The target is the Endo/excinuclease amino terminal domain protein from Flavobacteriaceae, or possibly one domain of it.

Target sequence: MTKWYVYIMASKFDGILYIGYTNDLDSRVLEHKHKVNPKSFSARYNCDKLVYFEELEDESLASTRERQMKKWKREWKINLIEEMNPSWTELSLNWNLDIGKSRLFRK

Starting nanobody binder, numbered sequentially along the chain: QVQLQESGGGLVQAGGSLRLSCVASGRTDGLNSMVWFRQAPGKERKFVAAILGRRTYYAESVKGRFTISRDNAKNTVHLQMNSLKPEDTAVYYCHSIDLSTDERYWGKGTQVTVSS

Co-folded model of the target and the binder:
Amino acid sequence: MTKWYVYIMASKFDGILYIGYTNDLDSRVLEHKHKVNPKSFSARYNCDKLVYFEELEDESLASTRERQMKKWKREWKINLIEEMNPSWTELSLNWNLDIGKSRLFRK
Amino acid sequence: QVQLQESGGGLVQAGGSLRLSCVASGRTDGLNSMVWFRQAPGKERKFVAAILGRRTYYAESVKGRFTISRDNAKNTVHLQMNSLKPEDTAVYYCHSIDLSTDERYWGKGTQVTVSS
């Protein structure tokens, strides 16, 4: 079963925001953190901290939600983040509890 | 803490092949990725290939020629480099991030030189 996500990366608390969607959240967050596309917006502005995500049932819903969120005023994006993550905690630190995560070397 | 060590570099003719290895030691259970970067003299460090979670990625310049793989028994990630070109000459580095701590690790690099 393929899960879909809409997510927000940030450069820091109250920093620059990047919004995306994906069916493989852990790989996408690693893409941002490793800056594998160094000319991308997220790499140029160091948006490497996962501050928000939500699960959606399919790609169409995730794509629609992402487009909707990209049109929001910055204040509305911040309100969404802070409703569930007021300290802008790096959510990948809790990866094992909230989303499926592949370890590089399985035991 | 994690240590990364590359090996397998050397001098090879254009068209030849090399196999790089990156051995991870220490607290490797937290690692979710391994990325190869390369840096030619006087140039910026550039992405080559990666295992990120369950997916593999390649820079366009190496796609079809390079293959990244992992050996769980040895805590090792390999980069098989075929059809090498002089433009592939660089120091190759492996790099990883522990997502649970946001700690970042680099190897010391291994030199690859491709002669025409």
């Amino acid at each position: 079963m393929t899960k879909w996500y809409v997510y927000i990366m940030a450069s820091k608390f109250d920093g620059i925001l990047y919004i995306g969607y994906t069916n493989d959240l852990d790989s996408r967050v690693l893409e941002h953190k490793h800056k594998v596309n160094p000319k991308s917006f997220s790499a140029r502005y160091n948006c490497d901290k996962l501050v928000y995500f939500e699960e959606l049932e399919d790609e169409s819903l995730a794509s629609t939600r992402e487009r909707q969120m990209k049109k929001w005023k910055r204040e509305w994006k911040i309100n969404l983040i802070e409703e569930m993550n007021p300290s802008w905690t790096e959510l990948s630190l809790n990866w094992n509890l909230d989303i499926g995560k592949s370890r590089l070397f399985r035991k | 803490q994690v240590q990364l060590q590359e090996s397998g570099g050397g001098l090879v003719q254009a068209g030849g092949s090399l196999r790089l290895s990156c051995v991870a030691s220490g607290r490797t259970d937290g690692l979710n990725s391994m990325v190869w970067f390369r840096q030619a003299p006087g140039k910026e460090r550039k992405f080559v290939a990666a295992i990120l979670g369950r997916r593999t990625y390649y820079a366009e310049s190496v796609k079809g020629r390079f293959t990244i793989s992992r050996d769980n028994a040895k805590n090792t990630v390999h980069l098989q480099m075929n059809s090498l070109k002089p433009e592939d000459t660089a120091v190759y580095y492996c790099h990883s991030i522990d997502l649970s701590t946001d700690e970042r690790y680099w190897g010391k690099g291994t030199q690859v030189t491709v002669s025409s």

All structures and binding effects described here come from computation rather than measurement.

Problem: What does L52G do in the binder's CDR2?

Solution: It is predicted to diminish binding sharply. L52 lies against target L30, E31 and H34, and its backbone hydrogen-bonds to target S27. The variant has no reliable pose, perhaps because glycine removes the packing and loosens the loop. The starting design remains the incumbent.

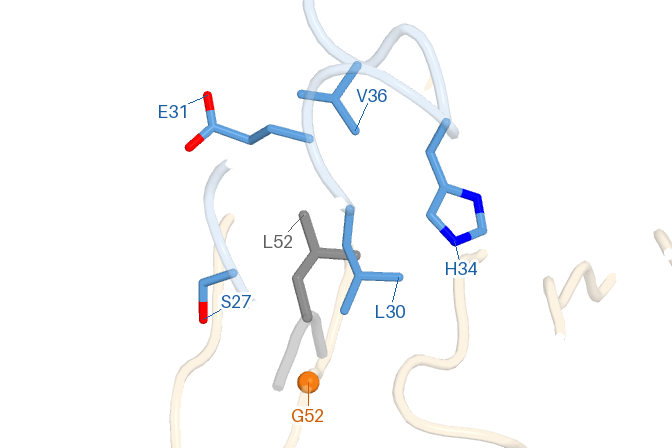
L52G overlaid on the earlier pose near target S27, L30, E31 and H34, with the old side chain gray, the new one orange and target residues blue. In every panel, a dashed line is a polar contact in that particular model; the text counts only contacts that most of the models share.

Problem: How does L52R compare at the same position?

Solution: This variant is a far poorer predicted binder and is dropped. Arginine might seem a partner for target E31, but the model cannot place the complex with confidence. A long, charged side chain probably fits badly where leucine meets target L30 and H34.

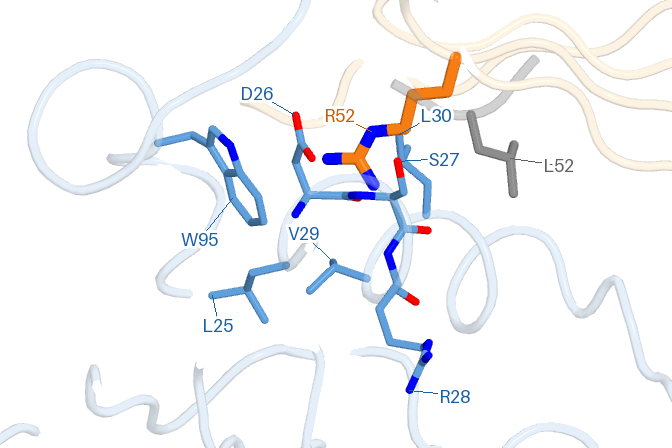
L52R overlaid on the earlier pose near target D26, S27 and L30.

Problem: What follows from L99Y in CDR3?

Solution: The substitution is predicted to boost binding, and the variant becomes the incumbent. Leucine touched target L30, K33 and W95, whereas tyrosine rests on K33 and L93, where its broad ring can cover nonpolar carbons.

The pose also shifts. Binder A50 gains contact with target L30, and binder Y57 with S27 and L30. Binder S33 stops packing on target L30 and H34, and binder I51 leaves target L104. The benefit may come from this repositioning as well as from the ring.

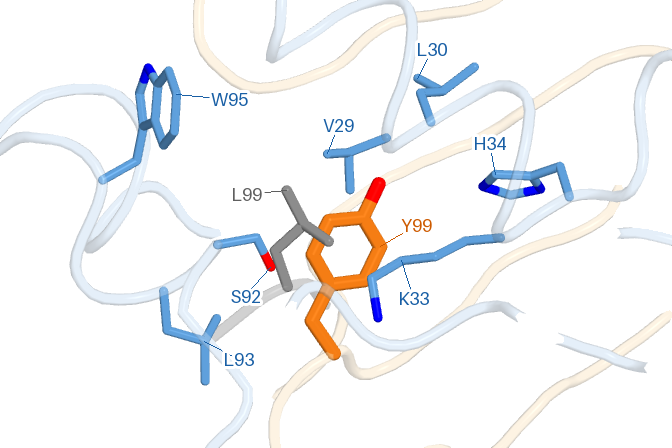
L99Y with target L30, K33, L93 and W95.

Problem: How does the incumbent respond to R104S in CDR3?

Solution: By the model, it becomes much less likely to bind, so arginine stays. Binder R104 forms a salt bridge with target D48 and a hydrogen bond to the backbone of target K33. Serine lacks the charge and reach for these, and no dependable pose emerges. The two bonds apparently outweigh any repulsion from nearby target K35.

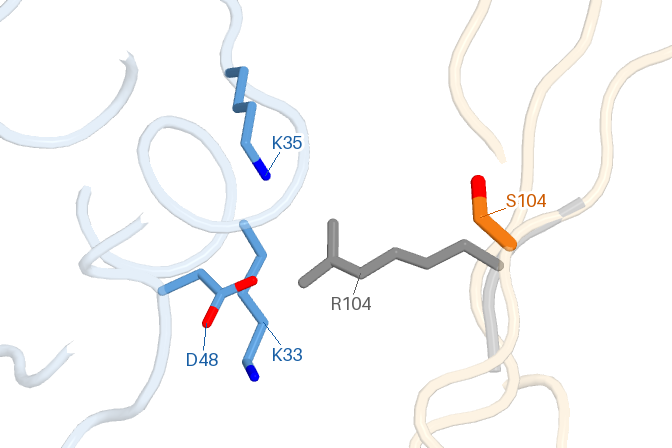
R104S with target K33, K35 and D48.

Problem: What is the effect of S33P in CDR1?

Solution: Predicted binding falls steeply, and the variant is set aside. Binder S33 hydrogen-bonds to target H34. Proline has no hydroxyl or backbone NH and restricts the chain's shape, which may explain why its complex is uncertain.

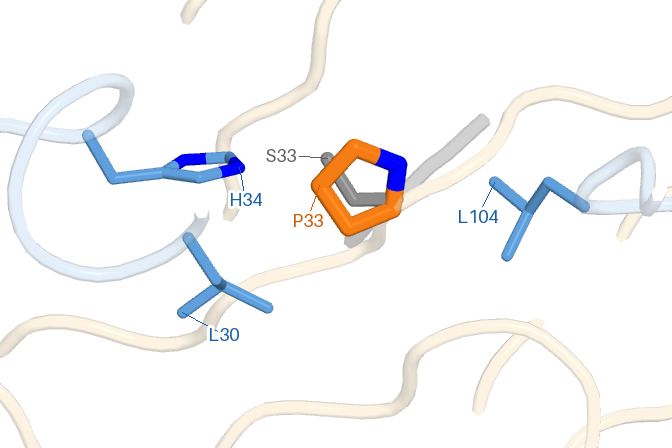
S33P overlaid on the earlier pose near target L30, H34 and L104.

Problem: Where does T28S in CDR1 lead?

Solution: It gives a much poorer predicted binder, so threonine is retained. Binder T28 only grazes target F105, yet removing one methyl group leaves no trustworthy pose. The contacts do not explain so large an effect.

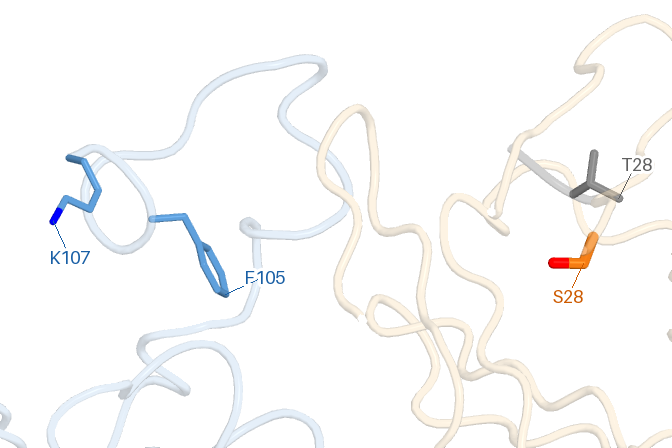
T28S with target F105 and K107.

Problem: What happens with L31Q, also in CDR1?

Solution: The model finds this variant far less likely to bind, and it is discarded. Binder L31 packs against target L104, and their backbones share a hydrogen bond. The variant's placement is unresolved, plausibly because a polar amide is a poor partner for the target's leucine.

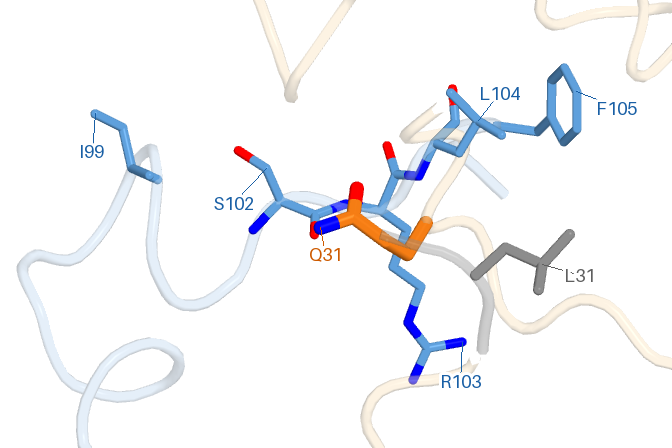
L31Q overlaid on the earlier pose near target R103, L104 and F105.

Problem: How does the neighbouring substitution N32D fare?

Solution: It is predicted to diminish binding greatly and is not kept. Binder N32 only brushes target L93, S102, R103 and L104. Aspartate could in principle pair with R103, but no convincing complex appears. A charge beside the leucines may be costly, though such faint contacts leave the cause unclear.

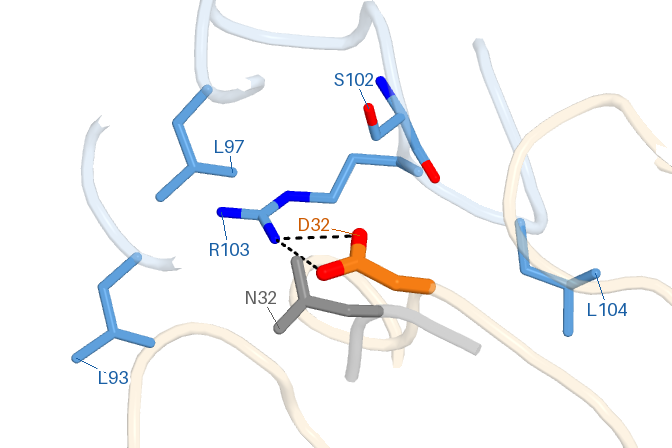
N32D with target L93, S102, R103 and L104.

Problem: What does the charge reversal D102R do in CDR3?

Solution: It yields a better predicted binder, which becomes the incumbent and carries Y99 forward. Aspartate made a salt bridge with target K49 but sat near the like charge of target D48. Arginine reverses the arrangement, bridging to D48 while lying near K49, and adds a hydrogen bond to the backbone of target S11. That extra bond may tip the balance.

Elsewhere, binder F37, V77 and Y99 gain contacts with target V36, L104 and S92, respectively, while binder Y57 loses target L30.

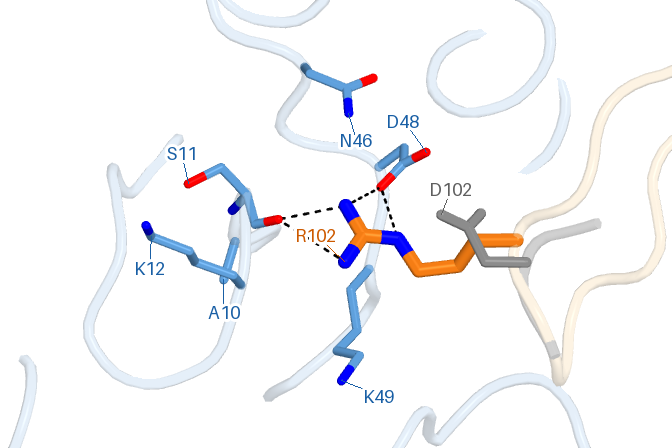
D102R with target S11, D48 and K49.

Problem: What comes of H95Y in CDR3?

Solution: The variant is much less likely to bind, by the model, and histidine stays. Binder H95 both packs against and hydrogen-bonds to target H34. Tyrosine gives no reliable pose, probably because it is longer and cannot reproduce that bonding geometry.

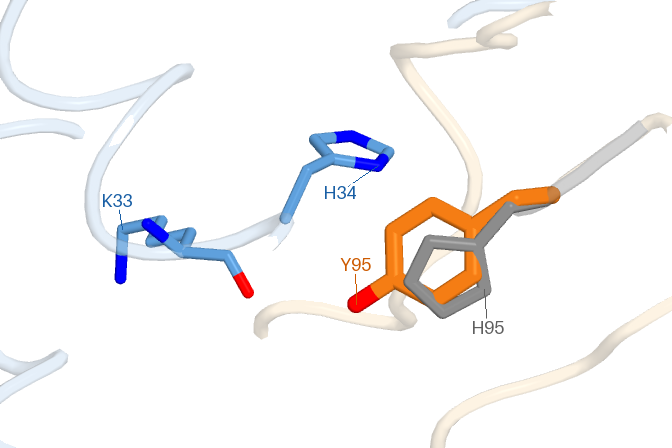
H95Y overlaid on the earlier pose near target K33 and H34.

Problem: How does L31V compare with the incumbent?

Solution: It is a far poorer predicted binder and is dropped. Valine is nonpolar but shorter than leucine, and it branches beside the backbone that hydrogen-bonds to target L104. The complex is uncertain, as with glutamine, suggesting that this contact needs leucine's shape as well as its hydrophobicity.

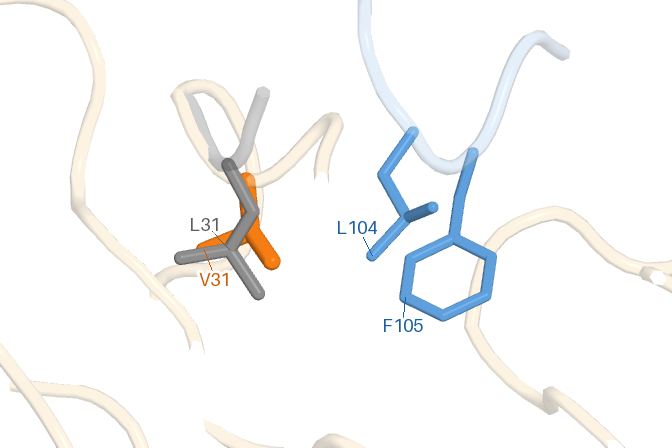
L31V overlaid on the earlier pose near target L104 and F105.

Problem: What does Y57W change in CDR2?

Solution: It is predicted to boost binding and joins Y99 and R102 in a new incumbent. Tyrosine packed only on target S27. Tryptophan spreads across target D26, S27 and L30 and hydrogen-bonds to target D24. Its larger ring system and NH donor seem suited to this mixture of nonpolar surface and acidic groups.

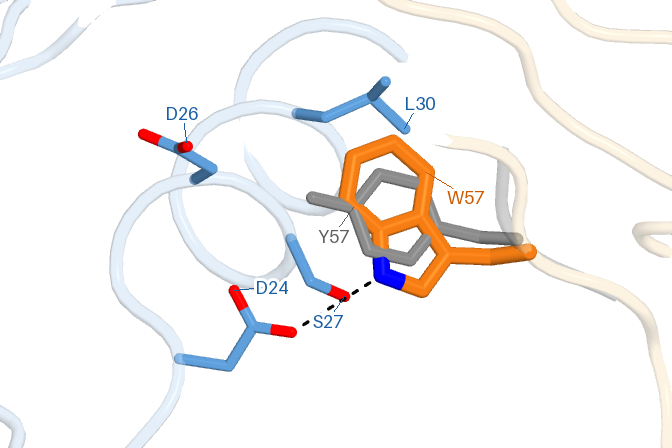
Y57W with target D24, D26, S27 and L30.

Problem: What is the result of Y99N in CDR3?

Solution: Binding is predicted to drop sharply, so the incumbent stands. The binder's tyrosine lies on target K33 and L93. Small, polar asparagine probably cannot cover that surface, and the model settles on no firm pose.

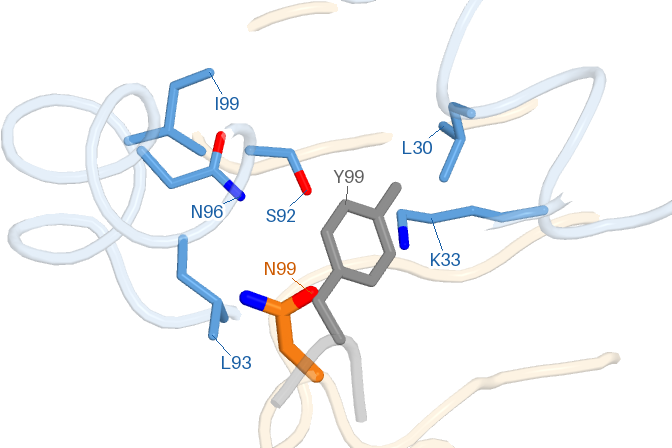
Y99N with target K33, S92 and L93.

Problem: And what about Y99Q?

Solution: This too is a much poorer predicted binder, and it is not adopted. Glutamine reaches farther than asparagine, but its complex is also unresolved. Length alone apparently cannot replace the ring against target K33 and L93.

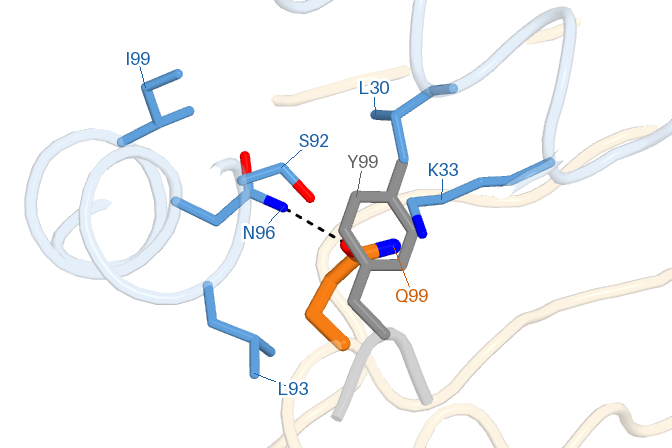
Y99Q with target K33, S92 and L93.

Problem: How does L52Y behave in CDR2?

Solution: By the model, the variant is far less likely to bind, so leucine remains. In the incumbent, binder L52 only skims target D26, L30, I99 and S102, yet tyrosine leaves the pose in doubt. These light contacts do not account for the loss. Since glycine and arginine also fare badly, leucine may help shape the loop.

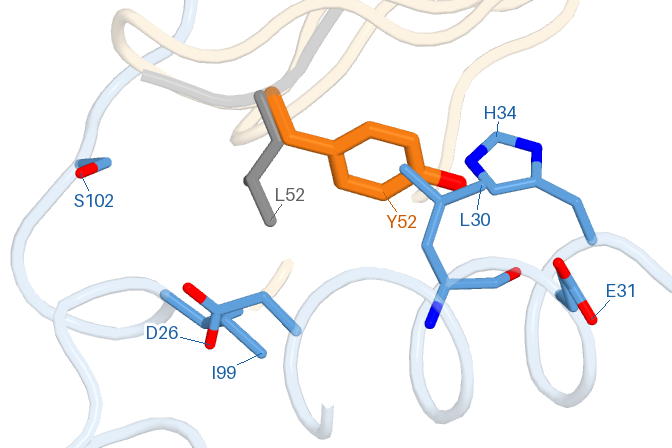
L52Y overlaid on the earlier pose near target D26, L30, I99 and S102.

Problem: What does Y99V do in CDR3?

Solution: It is predicted to diminish binding severely and is rejected. Valine is nonpolar, but it gives no credible pose in place of the ring on target K33 and L93. Taken with leucine, asparagine and glutamine, this suggests that the position needs both reach and a broad nonpolar surface.

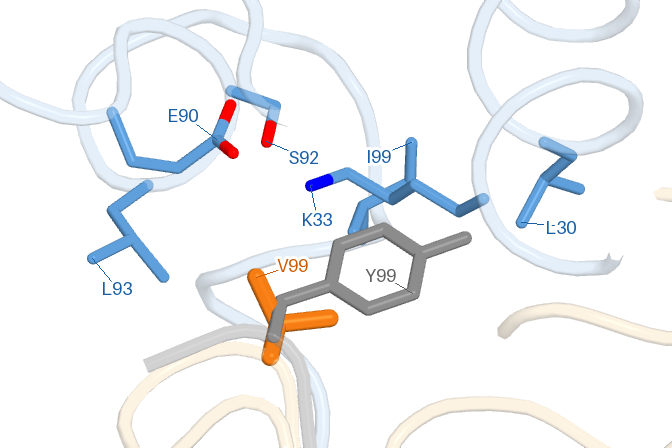
Y99V with target K33, S92 and L93.

Problem: What is the effect of A50I in CDR2?

Solution: The variant is a far poorer predicted binder, so alanine is kept. The methyl group of binder A50 already meets target L30. Isoleucine may crowd that contact, although the modelled complex is too uncertain to confirm a clash.

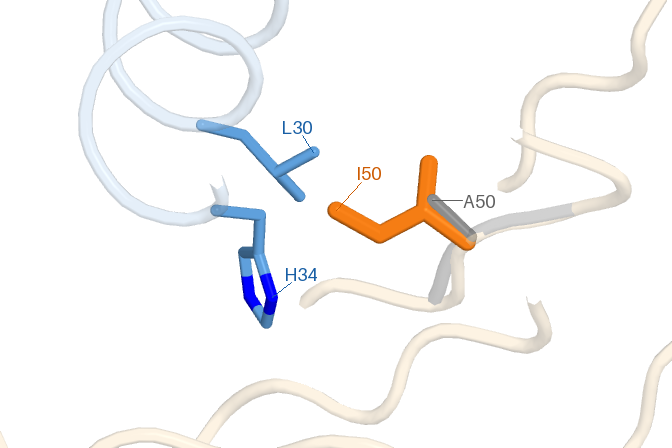
A50I overlaid on the earlier pose near target L30 and H34.

Problem: How does V35N in CDR1 turn out?

Solution: It makes binding much less likely, by the model, and the incumbent is unchanged. Binder V35 packs against target L30 and H34. Asparagine is similar in size but yields no secure pose, probably because it puts a polar group into a nonpolar contact.

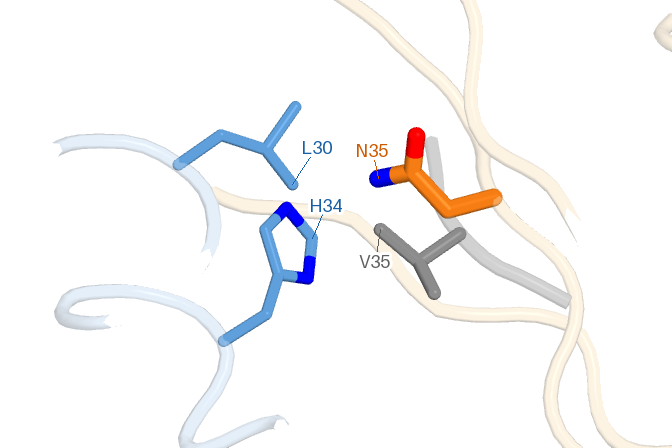
V35N overlaid on the earlier pose near target L30 and H34.

The best design overall carries Y57W + L99Y + D102R. It is a far better predicted binder than the starting nanobody, and its interface is modelled with confidence.

Final sequence: QVQLQESGGGLVQAGGSLRLSCVASGRTDGLNSMVWFRQAPGKERKFVAAILGRRTWYAESVKGRFTISRDNAKNTVHLQMNSLKPEDTAVYYCHSIDYSTRERYWGKGTQVTVSS

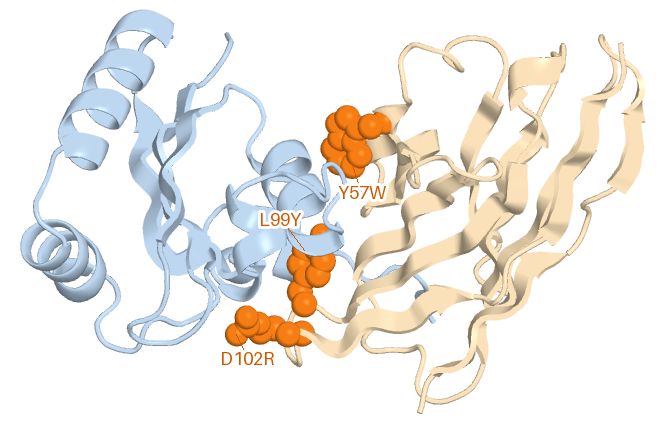
The whole final complex, with the target pale blue, the binder pale orange and the side chains that differ from the start as orange spheres.

The predictions favor a close fit around target L30 and H34, with small nonpolar side chains at binder A50 and V35 and hydrogen bonds from binder S33 and H95. They favor leucine at binder position 31 against target L104. Binder A24, M34, N72, N75 and V77 also pack on target L104 or F105, though none of these is varied.

Large aromatics are preferred at two binder positions: W57 over target D24, D26, S27 and L30, and Y99 against target K33 and L93. Arginines at binder positions 102 and 104 suit target D48, each adding a hydrogen bond to the target's backbone.

The predictions argue against polar side chains at binder positions 31, 35 and 99 when these lack the original nonpolar surface, valine at 31 or 99, added bulk at 50 or 95, proline at 33 and serine at 104. They also favor keeping binder T28, N32 and L52, whose light contacts understate how much predicted binding falls with the replacements tried.